The starting design is a 123-residue nanobody that sits against a largely helical face of the C-terminal domain of glutathione S-transferase 2 from Saccharomyces cerevisiae. All structures and binding outcomes here are computed, not measured.

Target sequence: TPLEKGVIHMMNKRAELELLDPVSVYFHHATPGLGPEVELYQNKEWGLRQRDKALHGMHYFDTVLRERPYVAGDSFSMADITVIAGLIFAAIVKLQVPEECEALRAWYKRMQQRPSVKKLLEIRSKSS

Starting nanobody: ELQLVESGGGLVQAGGSLTVSCAASGFTDDIFLMGWSRQAPGKERELVAMIFRGGPTLYADTVEGRFTISRDNAKNTLYLQMNSLKPEDTAMYYCVAVLVEEEGDDVELYYYWGQGTQVTVSG

Predicted complex (target, then binder):
Amino acid sequence: TPLEKGVIHMMNKRAELELLDPVSVYFHHATPGLGPEVELYQNKEWGLRQRDKALHGMHYFDTVLRERPYVAGDSFSMADITVIAGLIFAAIVKLQVPEECEALRAWYKRMQQRPSVKKLLEIRSKSS
Amino acid sequence: ELQLVESGGGLVQAGGSLTVSCAASGFTDDIFLMGWSRQAPGKERELVAMIFRGGPTLYADTVEGRFTISRDNAKNTLYLQMNSLKPEDTAMYYCVAVLVEEEGDDVELYYYWGQGTQVTVSG
């Protein structure tokens, strides 16, 4: 299990750096973000590059999920939760998962069947 | 068990500012994300802002950069600074926290909501 925990940690970190963080940077630099009182500096080109990085991250996880049922292997883990969070944030900023990312899309649909994940999505939605 | 208590709501004139707070107590080490949702009378609850444990933040389009979410880890307190308030911001503001905990070789998600704090913008 130390090897398994190491893989989970590594994949969780990739989800943070290559999906979640870039989505947030895109929000702050290429959208109105937090507004002029907080967004003292916005660089639209940098933000759009971060959007592209997030899309690349989606393709990476699509490749992983073609060969594994979960992000870090055979079991649902923290790494899956972080990818789910990244996709929720992407939806908030209207960044869609590419249609060619079929494995990622299928995995996301399966994750949404889990009761705990449904509740996470409801935080974003208008109903309980 | 995690408990969330909101405070700081009140009556404020349009154009004004207000900060609401959410104090977290209990099992705070496992908090994965925190956020604010709001519900106006007769309307559905909507997300306002979220903050992940590593710092990334996102906001709903409806607040258009007028609001700032932040977290004081030393006090385990979540804040929402609201500027340029409009009458349509009138709502009950709810704090939410999502925890991720290990159960054996798997993980589980736990959800906690506060009772809310009322913000009323007149004007």

Numbering runs sequentially along each chain, not by an antibody scheme. The binder's CDR2 lies across target Leu20, Phe27, His28 and Phe89, while Phe32 of CDR1 meets target Met78, Ile81 and Ala85. CDR3 reaches from target Phe76 over Ile81 to the helix bearing Ser116, Leu120 and Ile123. Each variant makes substitutions in the running best nanobody and is compared with it.

Q: What do F52M and P56Y do?

A: They are predicted to be neutral, so the starting design stays. Met52 keeps target Leu20 and Ala85 and adds Phe89, while the larger Tyr56 extends to target Ser24 and Phe89. Binder Thr57 loses a hydrogen bond to target His28, which may offset the extra packing.

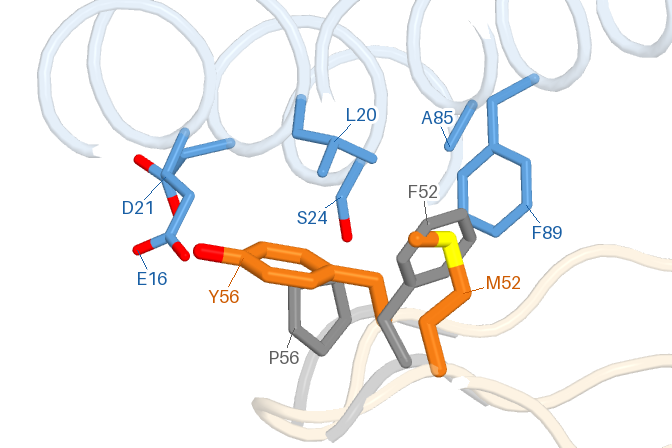
P56Y and F52M near target Leu20, Asp21 and Phe89, with old side chains gray, new ones orange and target residues blue. Here and below, any dashes link polar atoms that lie close in one sampled model; a bond that most other predictions lack is treated as absent in the text.

Q: How does F52L fare with Y59V?

A: Predicted affinity is about the same, and neither is kept. Leu52 trades target Leu20 and Ala85 for Phe89. Val59 still meets target Phe27 and Leu34, suggesting that this patch does not require an aromatic partner.

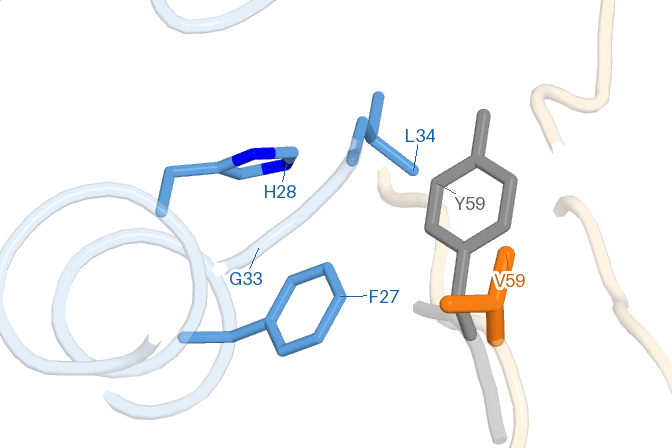
Y59V beside target Phe27 and Leu34.

Q: What follows from P56A, L58F, L109E and Y111F?

A: This variant is a poorer predicted binder and is dropped. It cannot be placed reliably on the target, so there are no new contacts to read. One suspect is L109E, which puts a charge where leucine lay against the target's nonpolar Ile81.

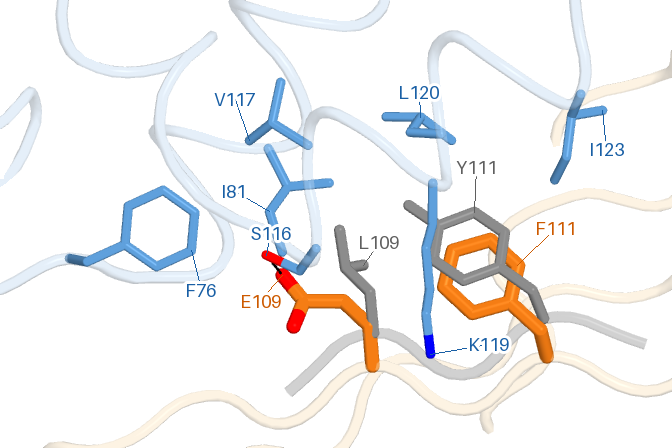
Y111F and L109E with target Ile81, Ser116 and Leu120.

Q: What about L58F and Y111F alone?

A: Predicted affinity rises slightly, and this becomes the running best. Phe111 gives up tyrosine's hydrogen bonds to the target backbone but still rests on target Lys119, Leu120 and Ile123, so the hydroxyl seems dispensable. Phe58 keeps target Phe89 and leaves Phe27. The previous setback therefore points to P56A, L109E or both.

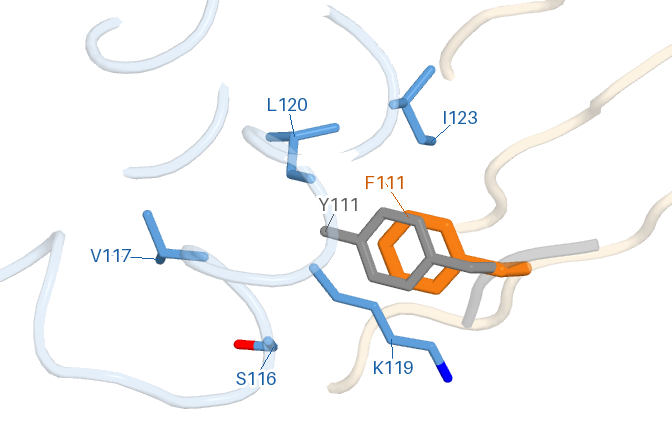
Y111F against target Lys119, Leu120 and Ile123.

Q: How do F58L and V100A affect the design?

A: The pair is predicted to be neutral and is not adopted. Leu58 touches target Ile92 as well as Phe89, while the shorter Ala100 retains target Met78 but loses Ile81. These small changes may cancel, or each may matter little.

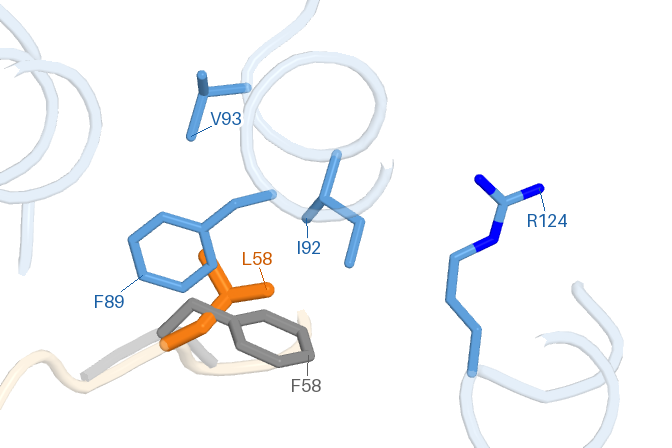
F58L near target Phe89 and Ile92.

Q: What happens with M50I, T57Y, D105H and L109T?

A: Predicted affinity probably falls, and the running best stands. Ile50 meets target Ile123 instead of Phe89, Tyr57 loses the hydrogen bond to target His28, and the small, polar Thr109 no longer reaches target Ile81. His105 removes a like-charge approach to target Glu4 and hydrogen-bonds to Ser75, apparently without making up the difference.

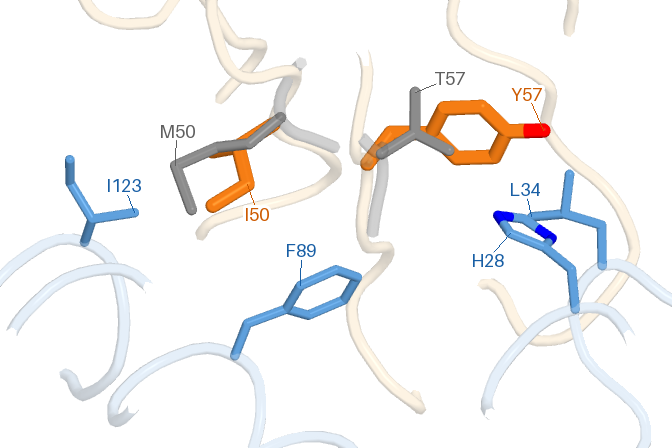
T57Y and M50I with target His28, Leu34, Phe89 and Ile123.

Q: What is the effect of E108D and L109M?

A: The variant is a better predicted binder and becomes the running best. Glu108 had no steady partner, whereas Asp108 forms a salt bridge with target Arg114 and a hydrogen bond to Ser116. The long, flexible Met109 keeps target Ile81 and Ser116 and adds Val117 and Leu120. Charge pairing and fuller packing may both contribute, although binder Asp106 gives up its own bridge to target Arg114.

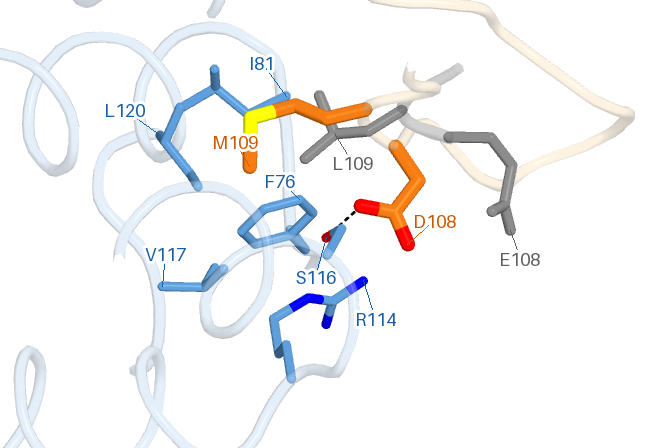
L109M and E108D among target Ile81, Arg114, Ser116, Val117 and Leu120.

Q: How does F58L fare with F111E?

A: The pair is predicted to be deleterious and is discarded. Phe111 covered target Ser116, Lys119, Leu120 and Ile123, but Glu111 keeps only Lys119 and brings its negative charge near target Glu122. Lost hydrophobic cover and repulsion are plausible causes. Leu58 also exchanges target Val23 and Ser24 for Ile92.

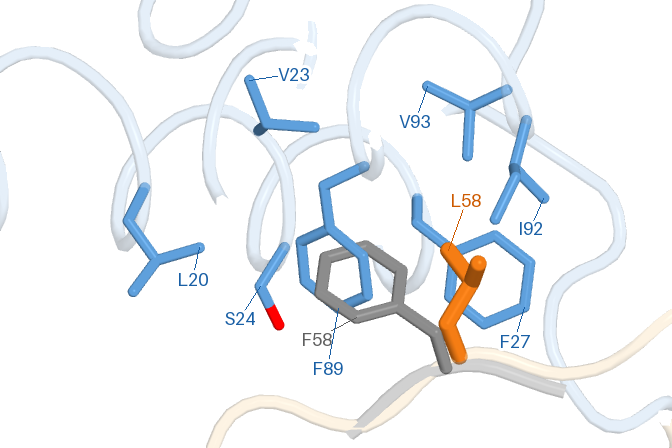
F58L with target Val23, Ser24, Phe89 and Ile92.

Q: What do M50Y, F58W, V107I and F111E do together?

A: Predicted affinity falls sharply, so none is kept. The binder shifts on the target, and the bulkier Tyr50 and Trp58 both leave target Phe89 for Ile92. Glu111 again holds only target Lys119. Ile107 adds target Met78 and Ile81, but the losses in both CDR2 and CDR3 seem to outweigh this.

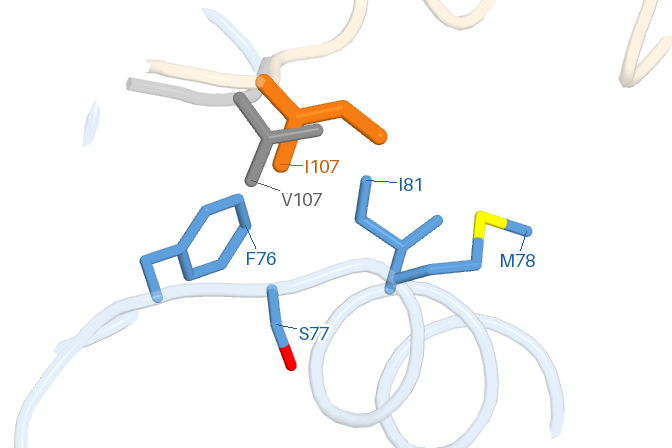
V107I beside target Phe76, Ser77, Met78 and Ile81.

Q: What comes of F58I, Y59F, V96K and V100Y?

A: The result is a poorer predicted binder, which is set aside. Ile58 trades target Val23 and Ser24 for Phe27 and Ile92, while Phe59 keeps tyrosine's partners. Lys96 brings a charged side chain against the target's nonpolar Ile123. Tyr100 gains a hydrogen bond to the backbone of target Met78, but its bulk may displace binder Phe32, which loses target Met78 and Ala85. No single cause is isolated.

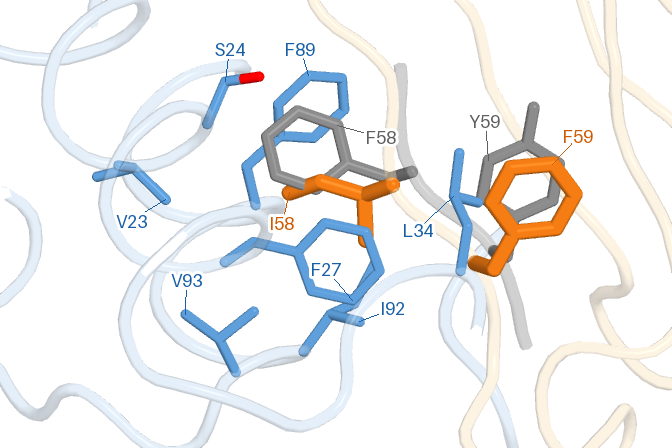
F58I and Y59F near target Phe27, Leu34, Phe89 and Ile92.

Q: How does the design respond to R53S, F58L, V107A and M109L?

A: Predicted affinity falls, leaving the running best unchanged. Leu109 loses target Val117, and Ser53 gives up only a marginal touch on target Met78. The binder repositions, with its residues 50, 52 and 58 all coming off target Phe89. Ala107 gains backbone hydrogen bonds with target Phe76 and Arg114, which seemingly cannot replace that packing.

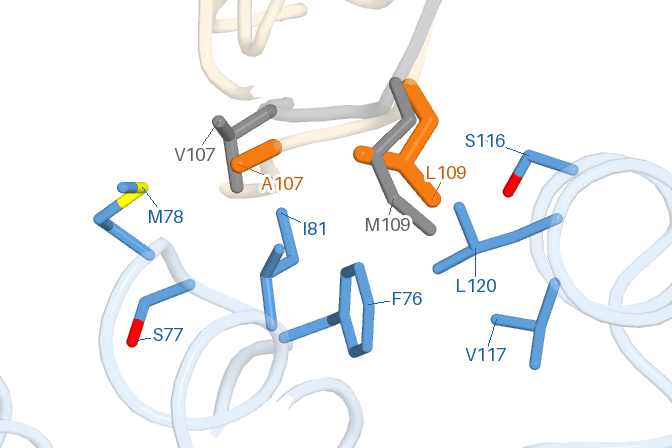
M109L and V107A with target Phe76, Ile81, Val117 and Leu120.

Q: What if F58L and F111Y restore the starting residues at these positions?

A: The reversal is predicted to be deleterious, so both phenylalanines stay. Tyr111 regains hydrogen bonds to the backbone of target Ser116 and Leu120 but stops packing against them. Leu58 loses target Val23 and Ser24, and binder Met50 and Phe52 lose target Phe89. Nonpolar fit may count for more here than added hydrogen bonds.

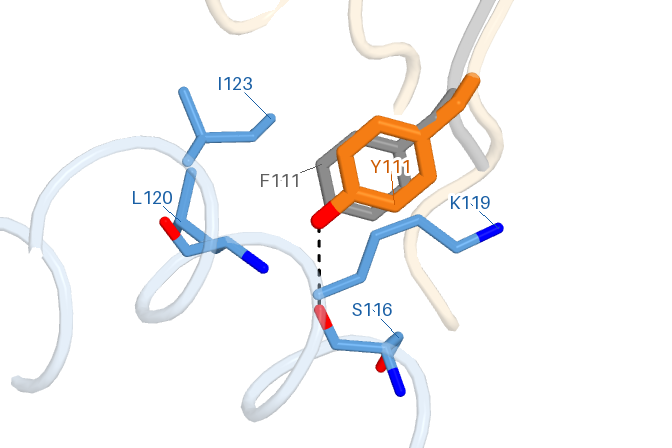
F111Y against target Ser116, Lys119, Leu120 and Ile123.

Q: What does F52M do alongside P56R?

A: Predicted affinity holds roughly level, and the pair is not carried forward. Where proline touched only target Ser24, Arg56 adds packing and salt bridges to target Glu16 and Asp21. Met52 loses target Ala85. The contacts do not readily explain the lack of gain, though surface salt bridges often barely repay the cost of shedding water.

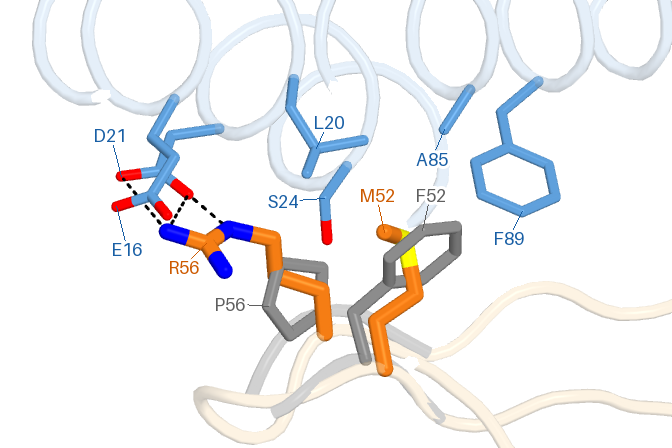
P56R and F52M near target Glu16, Leu20, Asp21 and Phe89.

Q: How do F32I, M50F, P56H and D108E fare?

A: They give a poorer predicted binder and are dropped. Ile32 loses target Ile81 and Ala85, and Phe50 leaves target Phe89 and Ile123 for Ile92. His56 gains a hydrogen bond to target Asp21, and Glu108 preserves aspartate's polar contacts, so lost hydrophobic packing is the likelier explanation.

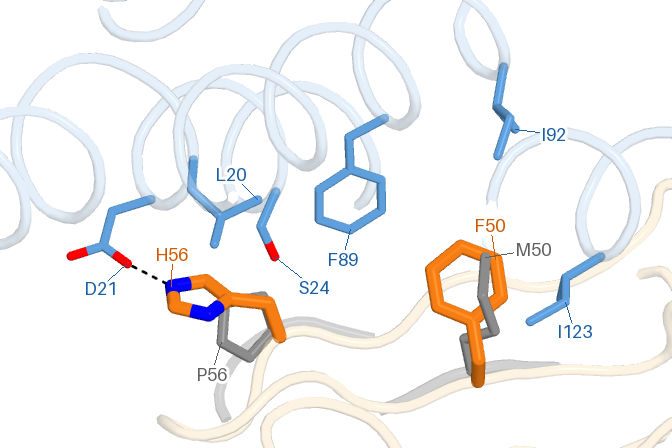
P56H and M50F with target Asp21, Phe89, Ile92 and Ile123.

Q: What happens with P56A, D106E, V107A and Y110D?

A: The set is predicted to be slightly beneficial and becomes the running best. Ala107 replaces valine's packing on target Phe76 with a hydrogen bond between the backbones, and Glu106 reaches target Ser75 where aspartate had no steady partner. A closer fit to this loop may explain the gain, even though binder Asp108 loses its bridge to target Arg114. Ala56 only grazes the target, and position 110 makes no lasting contact before or after. Tolerance of P56A here adds to the suspicion about L109E.

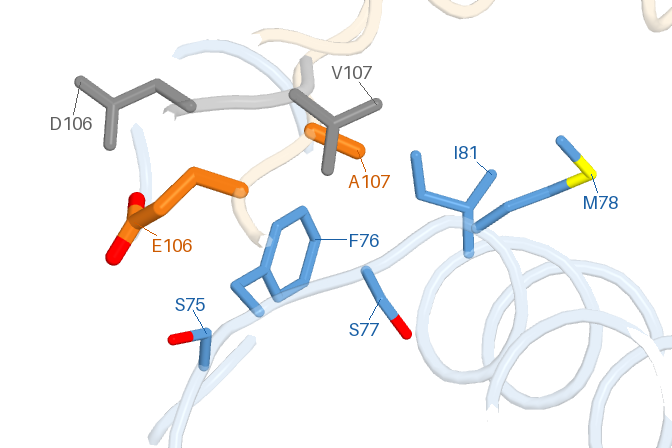
V107A and D106E along target Ser75, Phe76 and Ser77.

Q: What follows from T57I, D105E, E106D and F111A?

A: Predicted affinity falls steeply, and the variant is discarded. Ala111 keeps target Lys119 but loses Ser116, Leu120 and Ile123. Ile57 lacks the hydroxyl that bonded to target His28, though its backbone now bonds there, and Asp106 scarcely reaches target Ser75. Glu105 gains contacts at the target's N-terminus but stays near the like-charged Glu4. Removing the ring at 111 is a likely contributor, in line with the F111E variants.

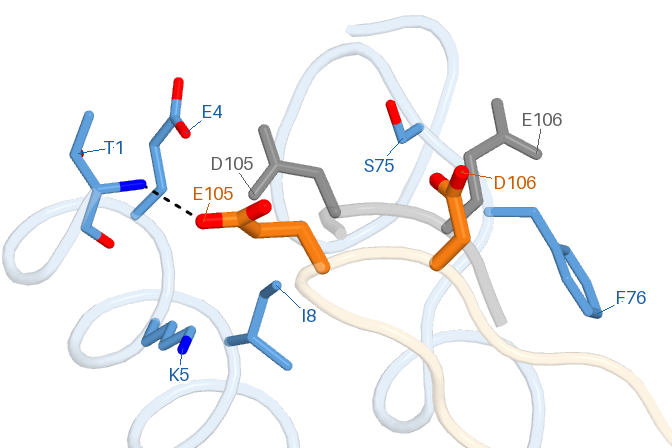
D105E and E106D near target Thr1, Glu4, Lys5 and Ser75.

Q: What is the effect of E106L and D108L?

A: The pair is predicted to be deleterious and is not kept. Leu106 only brushes target Ser75 and Phe76, and Leu108 cannot make aspartate's hydrogen bond to target Ser116. Nearby, binder Met109 loses target Leu120, and binder Phe111 loses target Ser116. This polar edge appears to suit acidic side chains better than greasy ones.

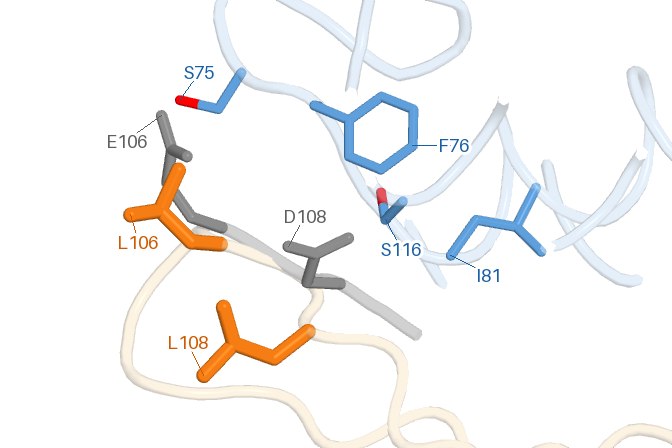
E106L and D108L with target Ser75, Phe76 and Ser116.

The overall best design carries P56A, L58F, D106E, V107A, E108D, L109M, Y110D and Y111F. It is a far better predicted binder than the start, and its interface is modelled with moderate confidence.

Final nanobody: ELQLVESGGGLVQAGGSLTVSCAASGFTDDIFLMGWSRQAPGKERELVAMIFRGGATFYADTVEGRFTISRDNAKNTLYLQMNSLKPEDTAMYYCVAVLVEEEGDEADMDFYWGQGTQVTVSG

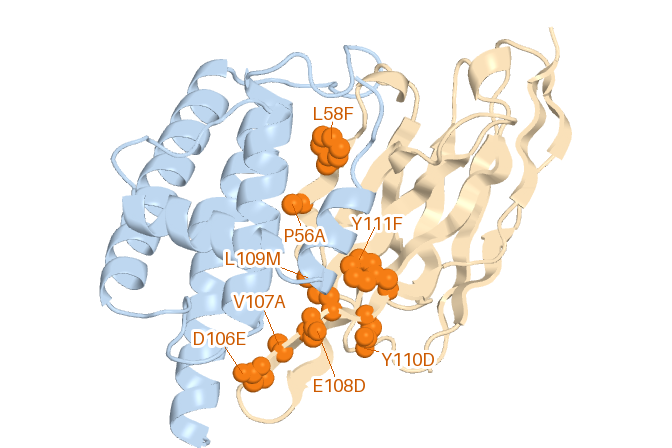
The whole final complex, with the target pale blue, the binder pale orange and side chains that differ from the start as orange spheres.

Against this target, the predictions favor hydrophobic cover with a polar edge, though substitutions were always made in groups and individual roles are inferred. In CDR3, they favor methionine at 109, spanning target Ile81, Val117 and Leu120, and phenylalanine at 111, lying over target Lys119, Leu120 and Ile123. Beside these, an acidic residue at binder position 108 can hydrogen-bond to target Ser116, while binder Glu106 and a small residue at 107 fit the target loop from Ser75 to Phe76.

Elsewhere, the predictions favor keeping binder Phe32 on target Ile81 and Ala85, binder Thr57 bonded to target His28, and nonpolar side chains at binder positions 52 and 58 around target Leu20 and Phe89. Binder position 56 accepts varied chemistry, with no clear reward for extra contacts. The changes to avoid are those found in poorer predicted binders: charged or small side chains at 109 and 111, replacements for Met50, leucines at both 106 and 108, and combinations that pull CDR2 off target Phe89.